Designing a minibinder against a bacterial YjbQ family protein

The surface that the binder covers combines helices with neighbouring strands and loops. Its helical part offers mostly greasy side chains, with a lysine among them, while the strands contribute a histidine, an arginine and other polar groups. The target is a bacterial YjbQ family protein, possibly a single domain of it, and the binder is a helical miniprotein of 91 residues.

Target sequence: MLKRIPIQTTRREEARDITDEVQGAVAESGTREGFVIIYIPHDAAAVSIHRALGEANAPKLDQILDAVNPDRETPEYTKAAFVAPTEVGVVEHGRMVLGDDQRVYFYEFDGPQERAVYVYVGT

Starting binder: MDEEEEAIFEALEKIDGDDDDDDSLIILLEMLANSLIRMKFIRGVSPNDPAFRQAKKILKVLIRFIKKYFKTEESEEIVKSGEEILEELDD

Backbone model:
Amino acid sequence: MLKRIPIQTTRREEARDITDEVQGAVAESGTREGFVIIYIPHDAAAVSIHRALGEANAPKLDQILDAVNPDRETPEYTKAAFVAPTEVGVVEHGRMVLGDDQRVYFYEFDGPQERAVYVYVGT
Amino acid sequence: MDEEEEAIFEALEKIDGDDDDDDSLIILLEMLANSLIRMKFIRGVSPNDPAFRQAKKILKVLIRFIKKYFKTEESEEIVKSGEEILEELDD
Repeated sequence: MLKRIPIQTTRREEARDITDEVQGAVAESGTREGFVIIYIPHDAAAVSIHRALGEANAPKLDQILDAVNPDRETPEYTKAAFVAPTEVGVVEHGRMVLGDDQRVYFYEFDGPQERAVYVYVGT
Repeated sequence: MDEEEEAIFEALEKIDGDDDDDDSLIILLEMLANSLIRMKFIRGVSPNDPAFRQAKKILKVLIRFIKKYFKTEESEEIVKSGEEILEELDD
């Protein structure tokens, strides 16, 4: 099953927890055991699985990425390359398997934009 | 440490003064380590690829920064894992 999740970003750079949207897509598929692919078809956006960003941590992560990225010409593309266009997960009991502290994050590096997140659930 | 690595390290020192900053740097380290592994071993990018070279340099600096300033059992495990990944990237 393939689902396209539209995301309207509102800032130049933002991180958004999309875990509930992904789990919703997995549940909608009716797949109990299998895999999920999360794909971002945009060169200035990305996806990552990591621990939850607290309200204080999200702005600090943006500052850190700016400080460590020397690319002054196309910083948005370099930042997206640091992250990744794809994440893969395992489906068990009708849900994507995630650790207690793991969330799925969508990253925007050149917003505001209309973006798409593709979620594919298969066996 | 070369001049670019020193500049990154100093930039991190200027930002880092908050009790919550552990998670931000740890997240970036894990993100870069995973990205570097995928670049080299799955996508087969050149060692001279600009994003690969820069991400590797940033990872080295993050490991050193966390090792210097973070003194938790979790941070020690993350540093060890990061160092092992750097060794794999050099092969």

All structures here are computed, and every change in binding is a prediction rather than a measurement. Each candidate carries one or two swaps in the binder and is compared with the current lead, initially the starting design.

At the outset, binder helix 1 lies along target Lys60, Gln63, Ile64 and Val68. Helix 2 runs from target Arg51 to Phe82 and Val83, helix 3 meets target Pro70 and Phe82, and helix 4 supplies a salt bridge to Arg51.

The first candidate, p.Ile85Val, ranks about level with the start. This helix 4 position makes no lasting contact with the target as either residue, so removing a methyl group presumably goes unnoticed at the interface. The starting design stays.

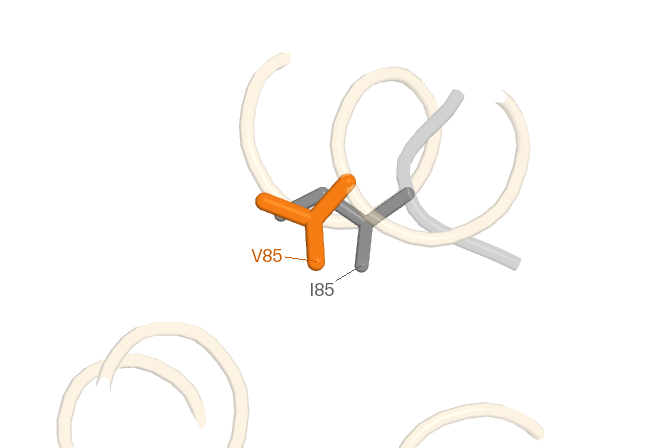
The p.Ile85Val site, with no target residue near enough to draw; close-ups show the old side chain in gray, the new in orange and target residues in blue. Dashes in these pictures mark polar contacts in a single prediction; a bond that most other predictions lack is treated as absent in the text.

The swap p.Arg38Lys is expected to enhance affinity. In helix 2, the arginine only grazes target Val83, Ala84 and Glu87. Lysine forms a salt bridge with Glu87 and a hydrogen bond to the backbone of target Thr86. The charge is unchanged, so the gain probably comes from placing it better on a shorter side chain. This becomes the current lead.

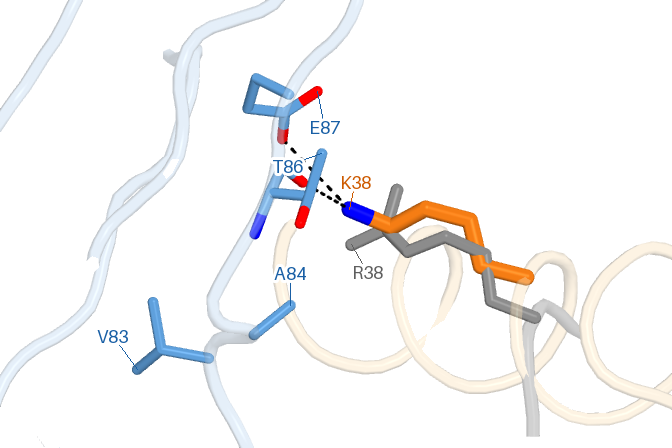
The p.Arg38Lys swap beside target Val83, Ala84, Thr86 and Glu87.

With p.Ala11Ser/p.Leu32Phe, predicted affinity is essentially unchanged. Serine in helix 1 skims target Ala67, as alanine does. The phenylalanine in helix 2 keeps leucine's contact with target Phe82 and adds Leu65 and Val68, while binder Ile27 reaches target Leu61. More contact does not guarantee a better rank, and neither swap is kept.

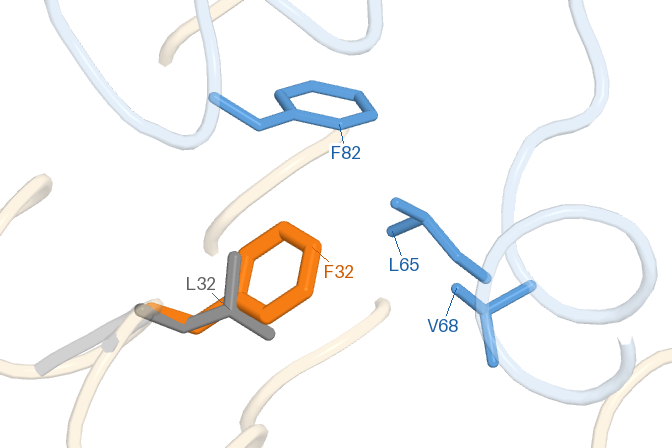
The p.Leu32Phe swap with target Leu65, Val68 and Phe82.

The candidate p.Ile15Val/p.Ile27Met ranks lower. Valine in helix 1 retains target Gln63 and Ile64 but loses Lys60. Methionine in helix 2 retains target Arg51 and Leu53 but loses His50. Both positions give something up, so this pair alone cannot show which matters.

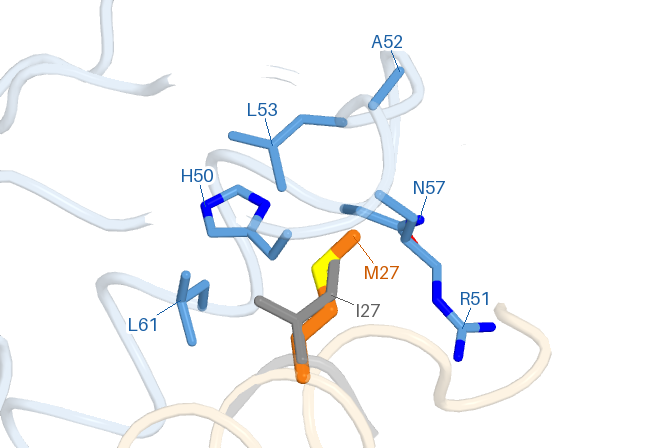
The p.Ile27Met swap among target His50, Arg51, Leu53, Asn57 and Leu61.

For p.Ile27Arg/p.Glu30Asp, the score is far inferior, and the binder cannot be placed reliably on the target. In the current lead, Ile27 rests against target Arg51, and Glu30 forms a salt bridge with it. The swaps put a positive charge beside that arginine and shorten its acidic partner. Either could be responsible.

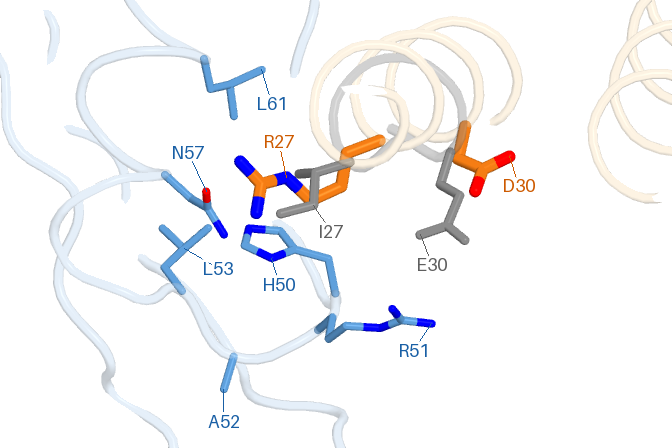
The p.Ile27Arg/p.Glu30Asp swaps near target His50, Arg51 and Leu53.

On its own, p.Ile15Val ties with the current lead and is not adopted. Valine again loses target Lys60 while holding Gln63 and Ile64. Since that appears to cost little, the methionine at binder position 27 is the likely cause of the earlier pair's decline.

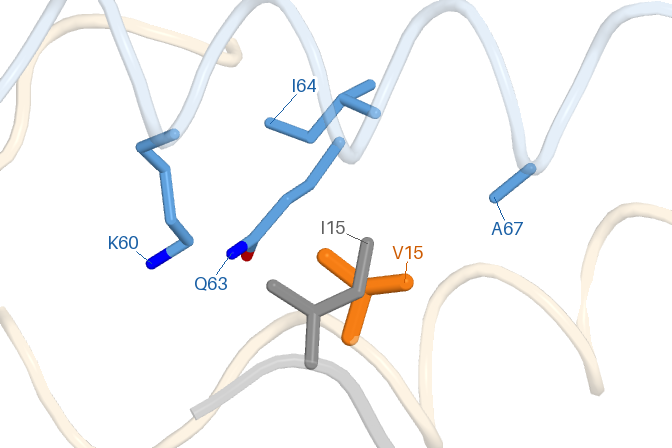
The p.Ile15Val swap with target Lys60, Gln63, Ile64 and Ala67.

The pair p.Met31Thr/p.Gln54Leu is expected to reduce affinity sharply. No trustworthy complex emerges, so only the old contacts can guide us. Met31 in helix 2 lies against target Val83 and Tyr107, and Gln54 in helix 3 against target Pro70. A small, polar threonine may fill the first site poorly, but its effect cannot be separated from the leucine's.

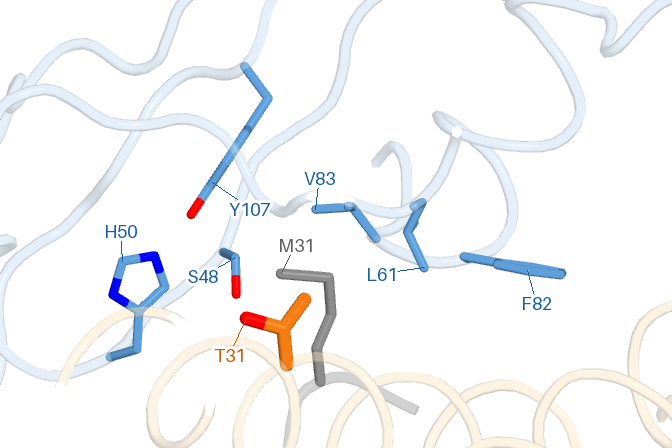
The p.Met31Thr swap with target His50, Phe82, Val83 and Tyr107.

Next, p.Ile27Phe ranks far lower, with the binding arrangement left uncertain. Isoleucine fits among target His50, Arg51 and Leu53. Phenylalanine is also hydrophobic, so shape is the likelier problem: a broad, rigid ring may not fit where a compact branched chain does.

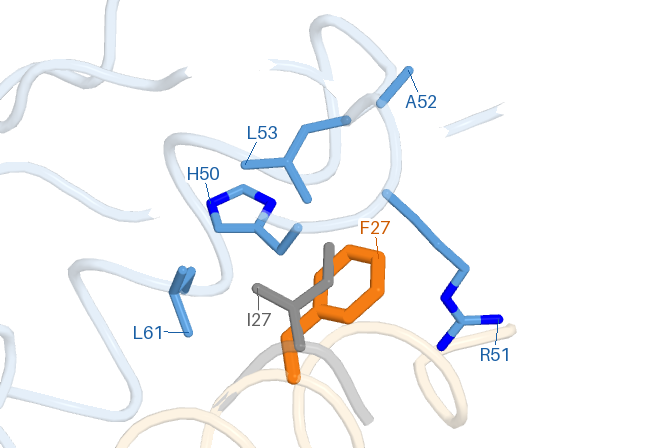
The p.Ile27Phe swap among target His50, Arg51, Leu53 and Leu61.

The candidate p.Met31Ile is superior by the score. Isoleucine keeps target Val83 and exchanges Tyr107 for His50. It branches near the backbone as threonine does, but is wholly nonpolar, and it is less flexible than methionine. That may give a snugger fit against this part of the target. Ile31 is carried forward.

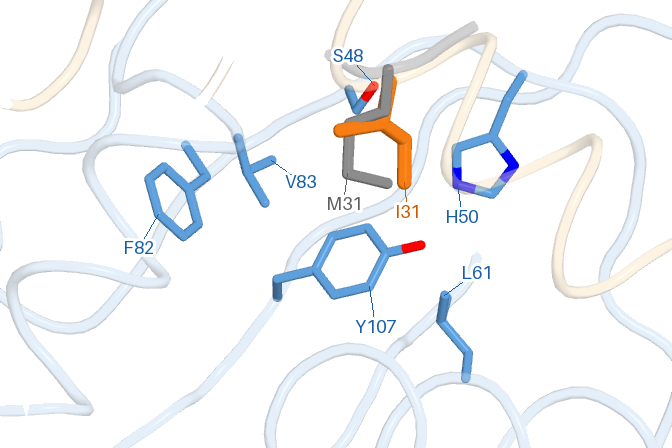
The p.Met31Ile swap with target His50, Phe82, Val83 and Tyr107.

The combination p.Ile15Val/p.Leu25Phe ranks higher. Leu25 in helix 2 touches only target Ile64, whereas phenylalanine also reaches Lys60, whose long hydrocarbon stem can support a ring. Val15 now contacts target Lys60, Gln63 and Ile64, with a backbone hydrogen bond to Lys60. Nearby, binder Asp23 gains a hydrogen bond to target Asn57, binder Ser24 loses its bond to that residue's backbone, and Ile27 adds target Asn57 and Leu61. Valine's earlier neutrality points toward the phenylalanine, though that test used a different lead. Both swaps are kept.

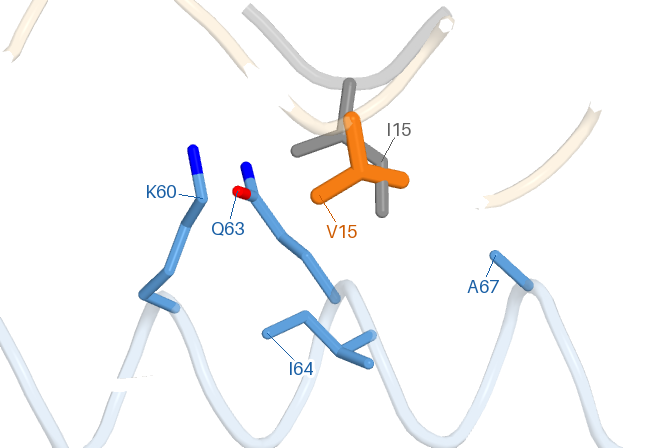
The p.Ile15Val swap beside target Lys60, Gln63, Ile64 and Ala67.

Introducing p.Ala11Pro is expected to reduce affinity. Proline still touches target Ala67, but binder Val15 loses target Ile64 and its backbone bond to Lys60, and binder Asn34 loses a hydrogen bond to target Glu87. Proline lacks the amide hydrogen that a helix uses, so it plausibly distorts helix 1.

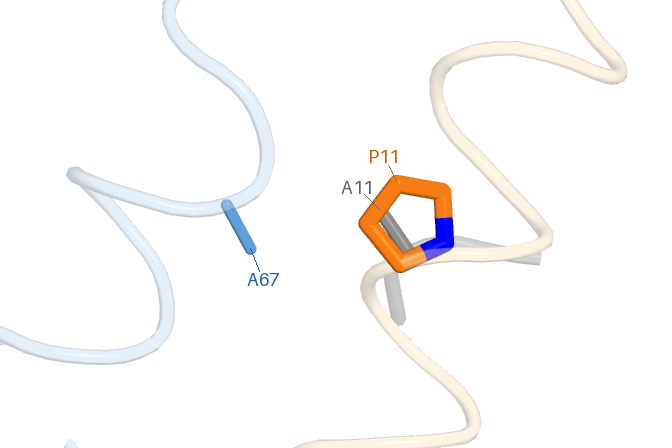
The p.Ala11Pro swap opposite target Ala67.

By the score, p.Ser24Tyr is far inferior. In the current lead, this helix 2 serine hydrogen-bonds to target Asn57 and nestles against Lys60 and Leu61. Tyrosine adds target Ile64 but drops the bond. Binder Asp22 also loses its salt bridge to Lys60, and Asp23 its links to target Arg51 and Asn57. The large ring seems to push a polar network apart.

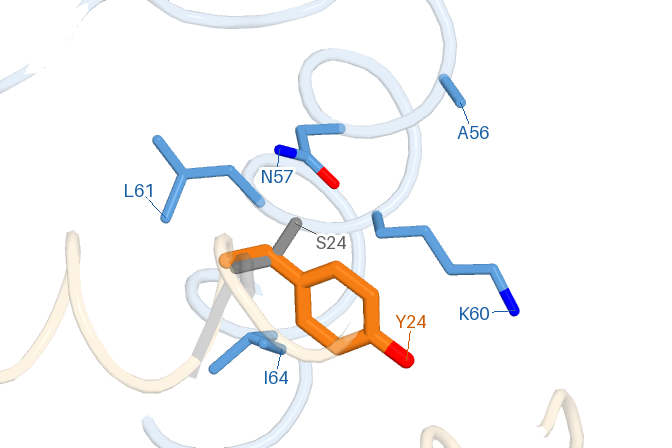
The p.Ser24Tyr swap with target Asn57, Lys60, Leu61 and Ile64.

A steep fall in predicted affinity follows p.Ala11Tyr/p.Glu30Leu, and the modelled placement is unreliable. Tyrosine may crowd target Ala67, while leucine cannot make the salt bridge that binder Glu30 forms with target Arg51. The two possible causes remain entangled.

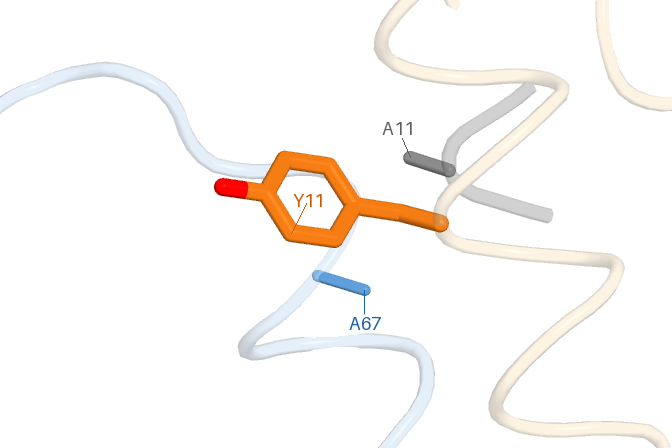
The p.Ala11Tyr swap opposite target Ala67.

The candidate p.Phe25Leu/p.Ser35Trp ranks much lower and yields no dependable complex. It removes the ring lying against target Lys60 and Ile64, and replaces a helix 2 serine bonded to the backbone of target Phe82. Earlier leads accommodate Leu25, which casts suspicion on the bulky tryptophan without isolating it.

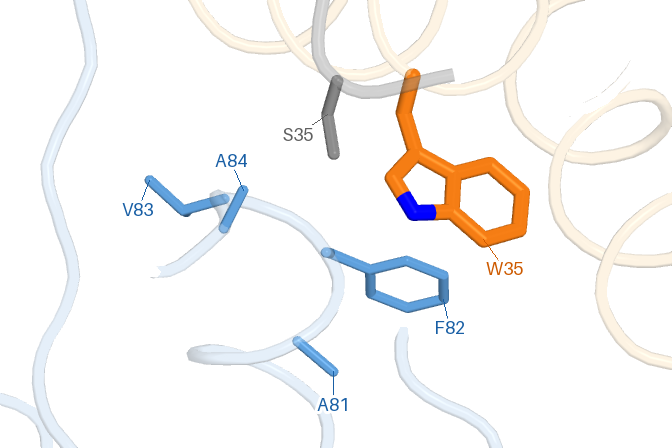
The p.Ser35Trp swap with target Ala81, Phe82, Val83 and Ala84.

The swap p.Ile27Val is inferior by the score. Valine keeps target His50, Arg51 and Leu53 but no longer reaches Asn57 or Leu61. Binder Asp22 and Asp23 lose their bonds to target Lys60 and Asn57, respectively. Binder Leu28 picks up Leu61 and Ser24 bonds to the Asn57 backbone, but these gains apparently fall short of compensating.

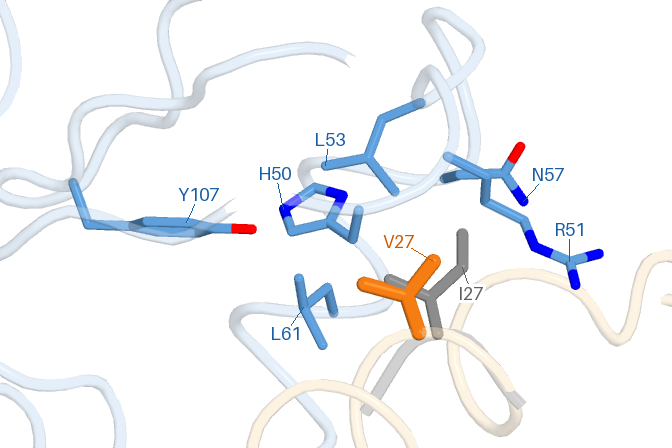
The p.Ile27Val swap among target His50, Arg51, Leu53, Asn57 and Leu61.

In helix 3, p.Ala51Ile/p.Gln54Tyr is expected to enhance affinity. Binder Ala51 hardly reaches target Ala81 and Phe82, whereas isoleucine sits firmly against both. Tyrosine keeps target Pro70, a common sort of partner for an aromatic ring, but gives up glutamine's contact with Phe82. Binder Asn34 loses its bond to target Glu87. Fuller hydrophobic coverage is a reasonable explanation, although neither swap can take the credit alone. The pair enters the current lead.

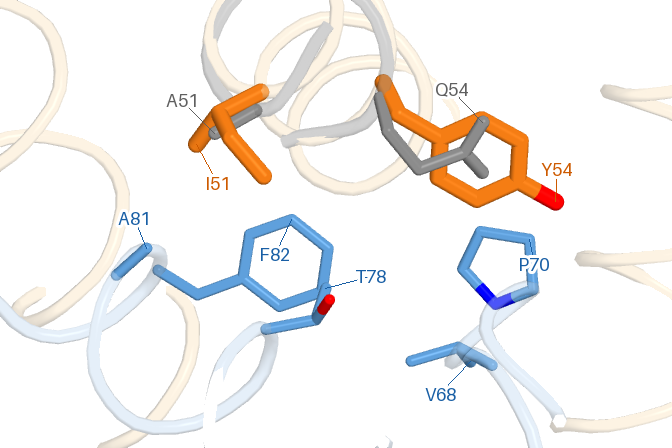
The p.Ala51Ile/p.Gln54Tyr swaps with target Pro70, Ala81 and Phe82.

With p.Ser24Asp, the design ranks lower. Aspartate touches target Lys60 without forming a salt bridge, and loses serine's Asn57 bond and Leu61 contact. Binder Val15 loses its backbone bond to Lys60, and Ile27 withdraws from Asn57 and Leu61. A charged group may be hard to accommodate so near a leucine.

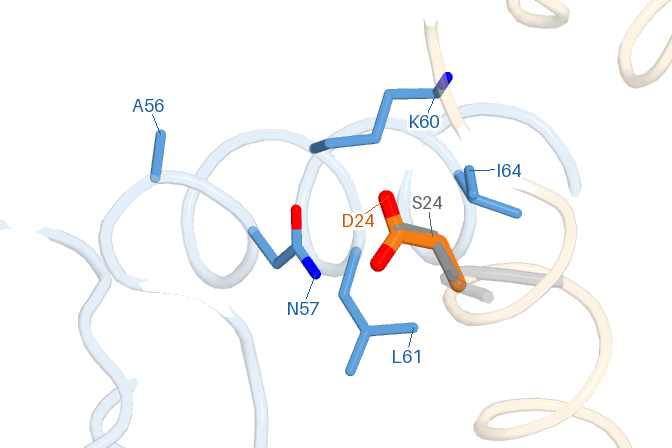
The p.Ser24Asp swap with target Asn57, Lys60 and Leu61.

The swap p.Ser24Gln is expected to reduce affinity. Glutamine retains target Lys60 and Leu61, but makes no hydrogen bond to Asn57, and binder Ile27 again loses Asn57 and Leu61. Aromatic, acidic and neutral polar replacements all do worse here, suggesting that serine's small size and well-placed hydroxyl are what count.

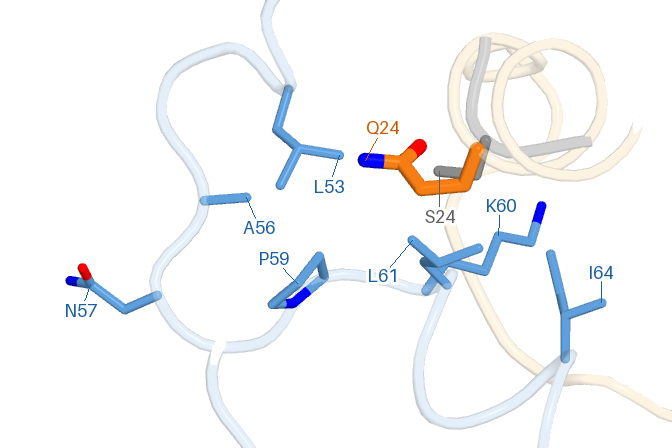
The p.Ser24Gln swap with target Leu53, Asn57, Lys60 and Leu61.

Tried on the current lead, p.Ile27Val leaves the ranking about the same. Valine again gives up target Asn57 and Leu61, and binder Leu28 takes over Leu61. This time binder Glu30 also bonds to the backbone of target Arg51, and Ile31 reaches target Tyr107. These additions may offset the loss, showing how a swap's effect can depend on its background. Isoleucine stays.

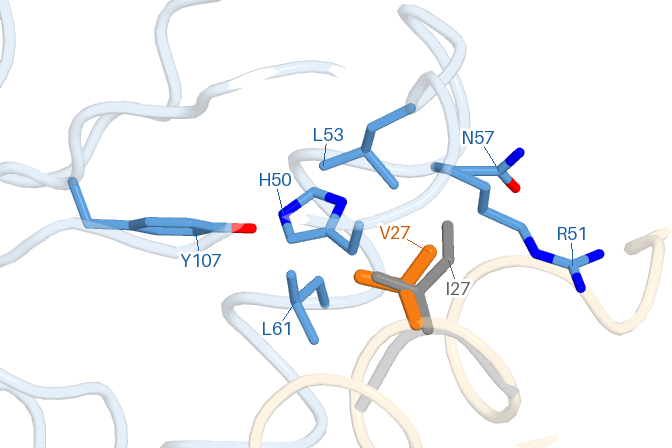
The p.Ile27Val swap among target His50, Arg51, Leu53, Leu61 and Tyr107.

The best design overall is therefore p.Ile15Val/p.Leu25Phe/p.Met31Ile/p.Arg38Lys/p.Ala51Ile/p.Gln54Tyr. It ranks far higher than the start, and its interface is predicted with confidence.

Final binder: MDEEEEAIFEALEKVDGDDDDDDSFIILLEILANSLIKMKFIRGVSPNDPIFRYAKKILKVLIRFIKKYFKTEESEEIVKSGEEILEELDD

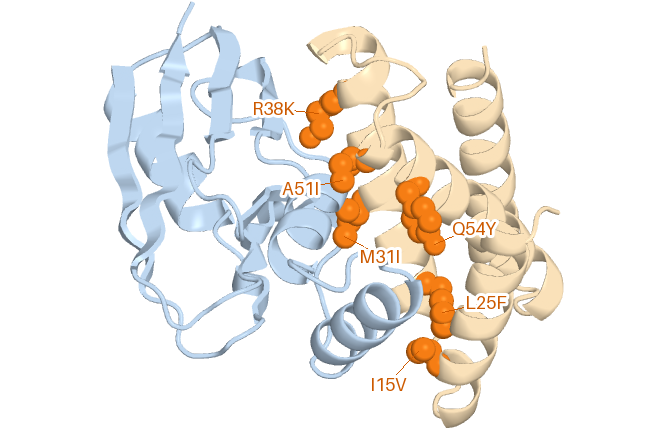
The final complex, with the target in pale blue, the binder in pale orange and side chains that differ from the start as orange spheres.

The predictions favor a binder that covers this target's hydrophobic surface with closely fitting side chains. Helix 2 carries much of the interface, with Ile27 against target His50, Arg51 and Leu53, Ile31 against His50 and Val83, and Phe25 against Lys60 and Ile64. Helix 1 adds Ile8 and Leu12 at target Val68, and valine or isoleucine at position 15. In helix 3, Ile51 and Tyr54 are favored as a pair, covering target Ala81, Phe82 and Pro70.

Among polar positions, the predictions favor serine at binder position 24 for target Asn57, and lysine at 38 for target Thr86 and Glu87. Binder Glu30 and Glu74, which pair with target Arg51, and Ser35, which bonds to the target backbone, look worth preserving, though none is tested alone. The things to avoid are proline at binder position 11, larger residues at 24, and an aromatic ring, or probably any long side chain, at 27.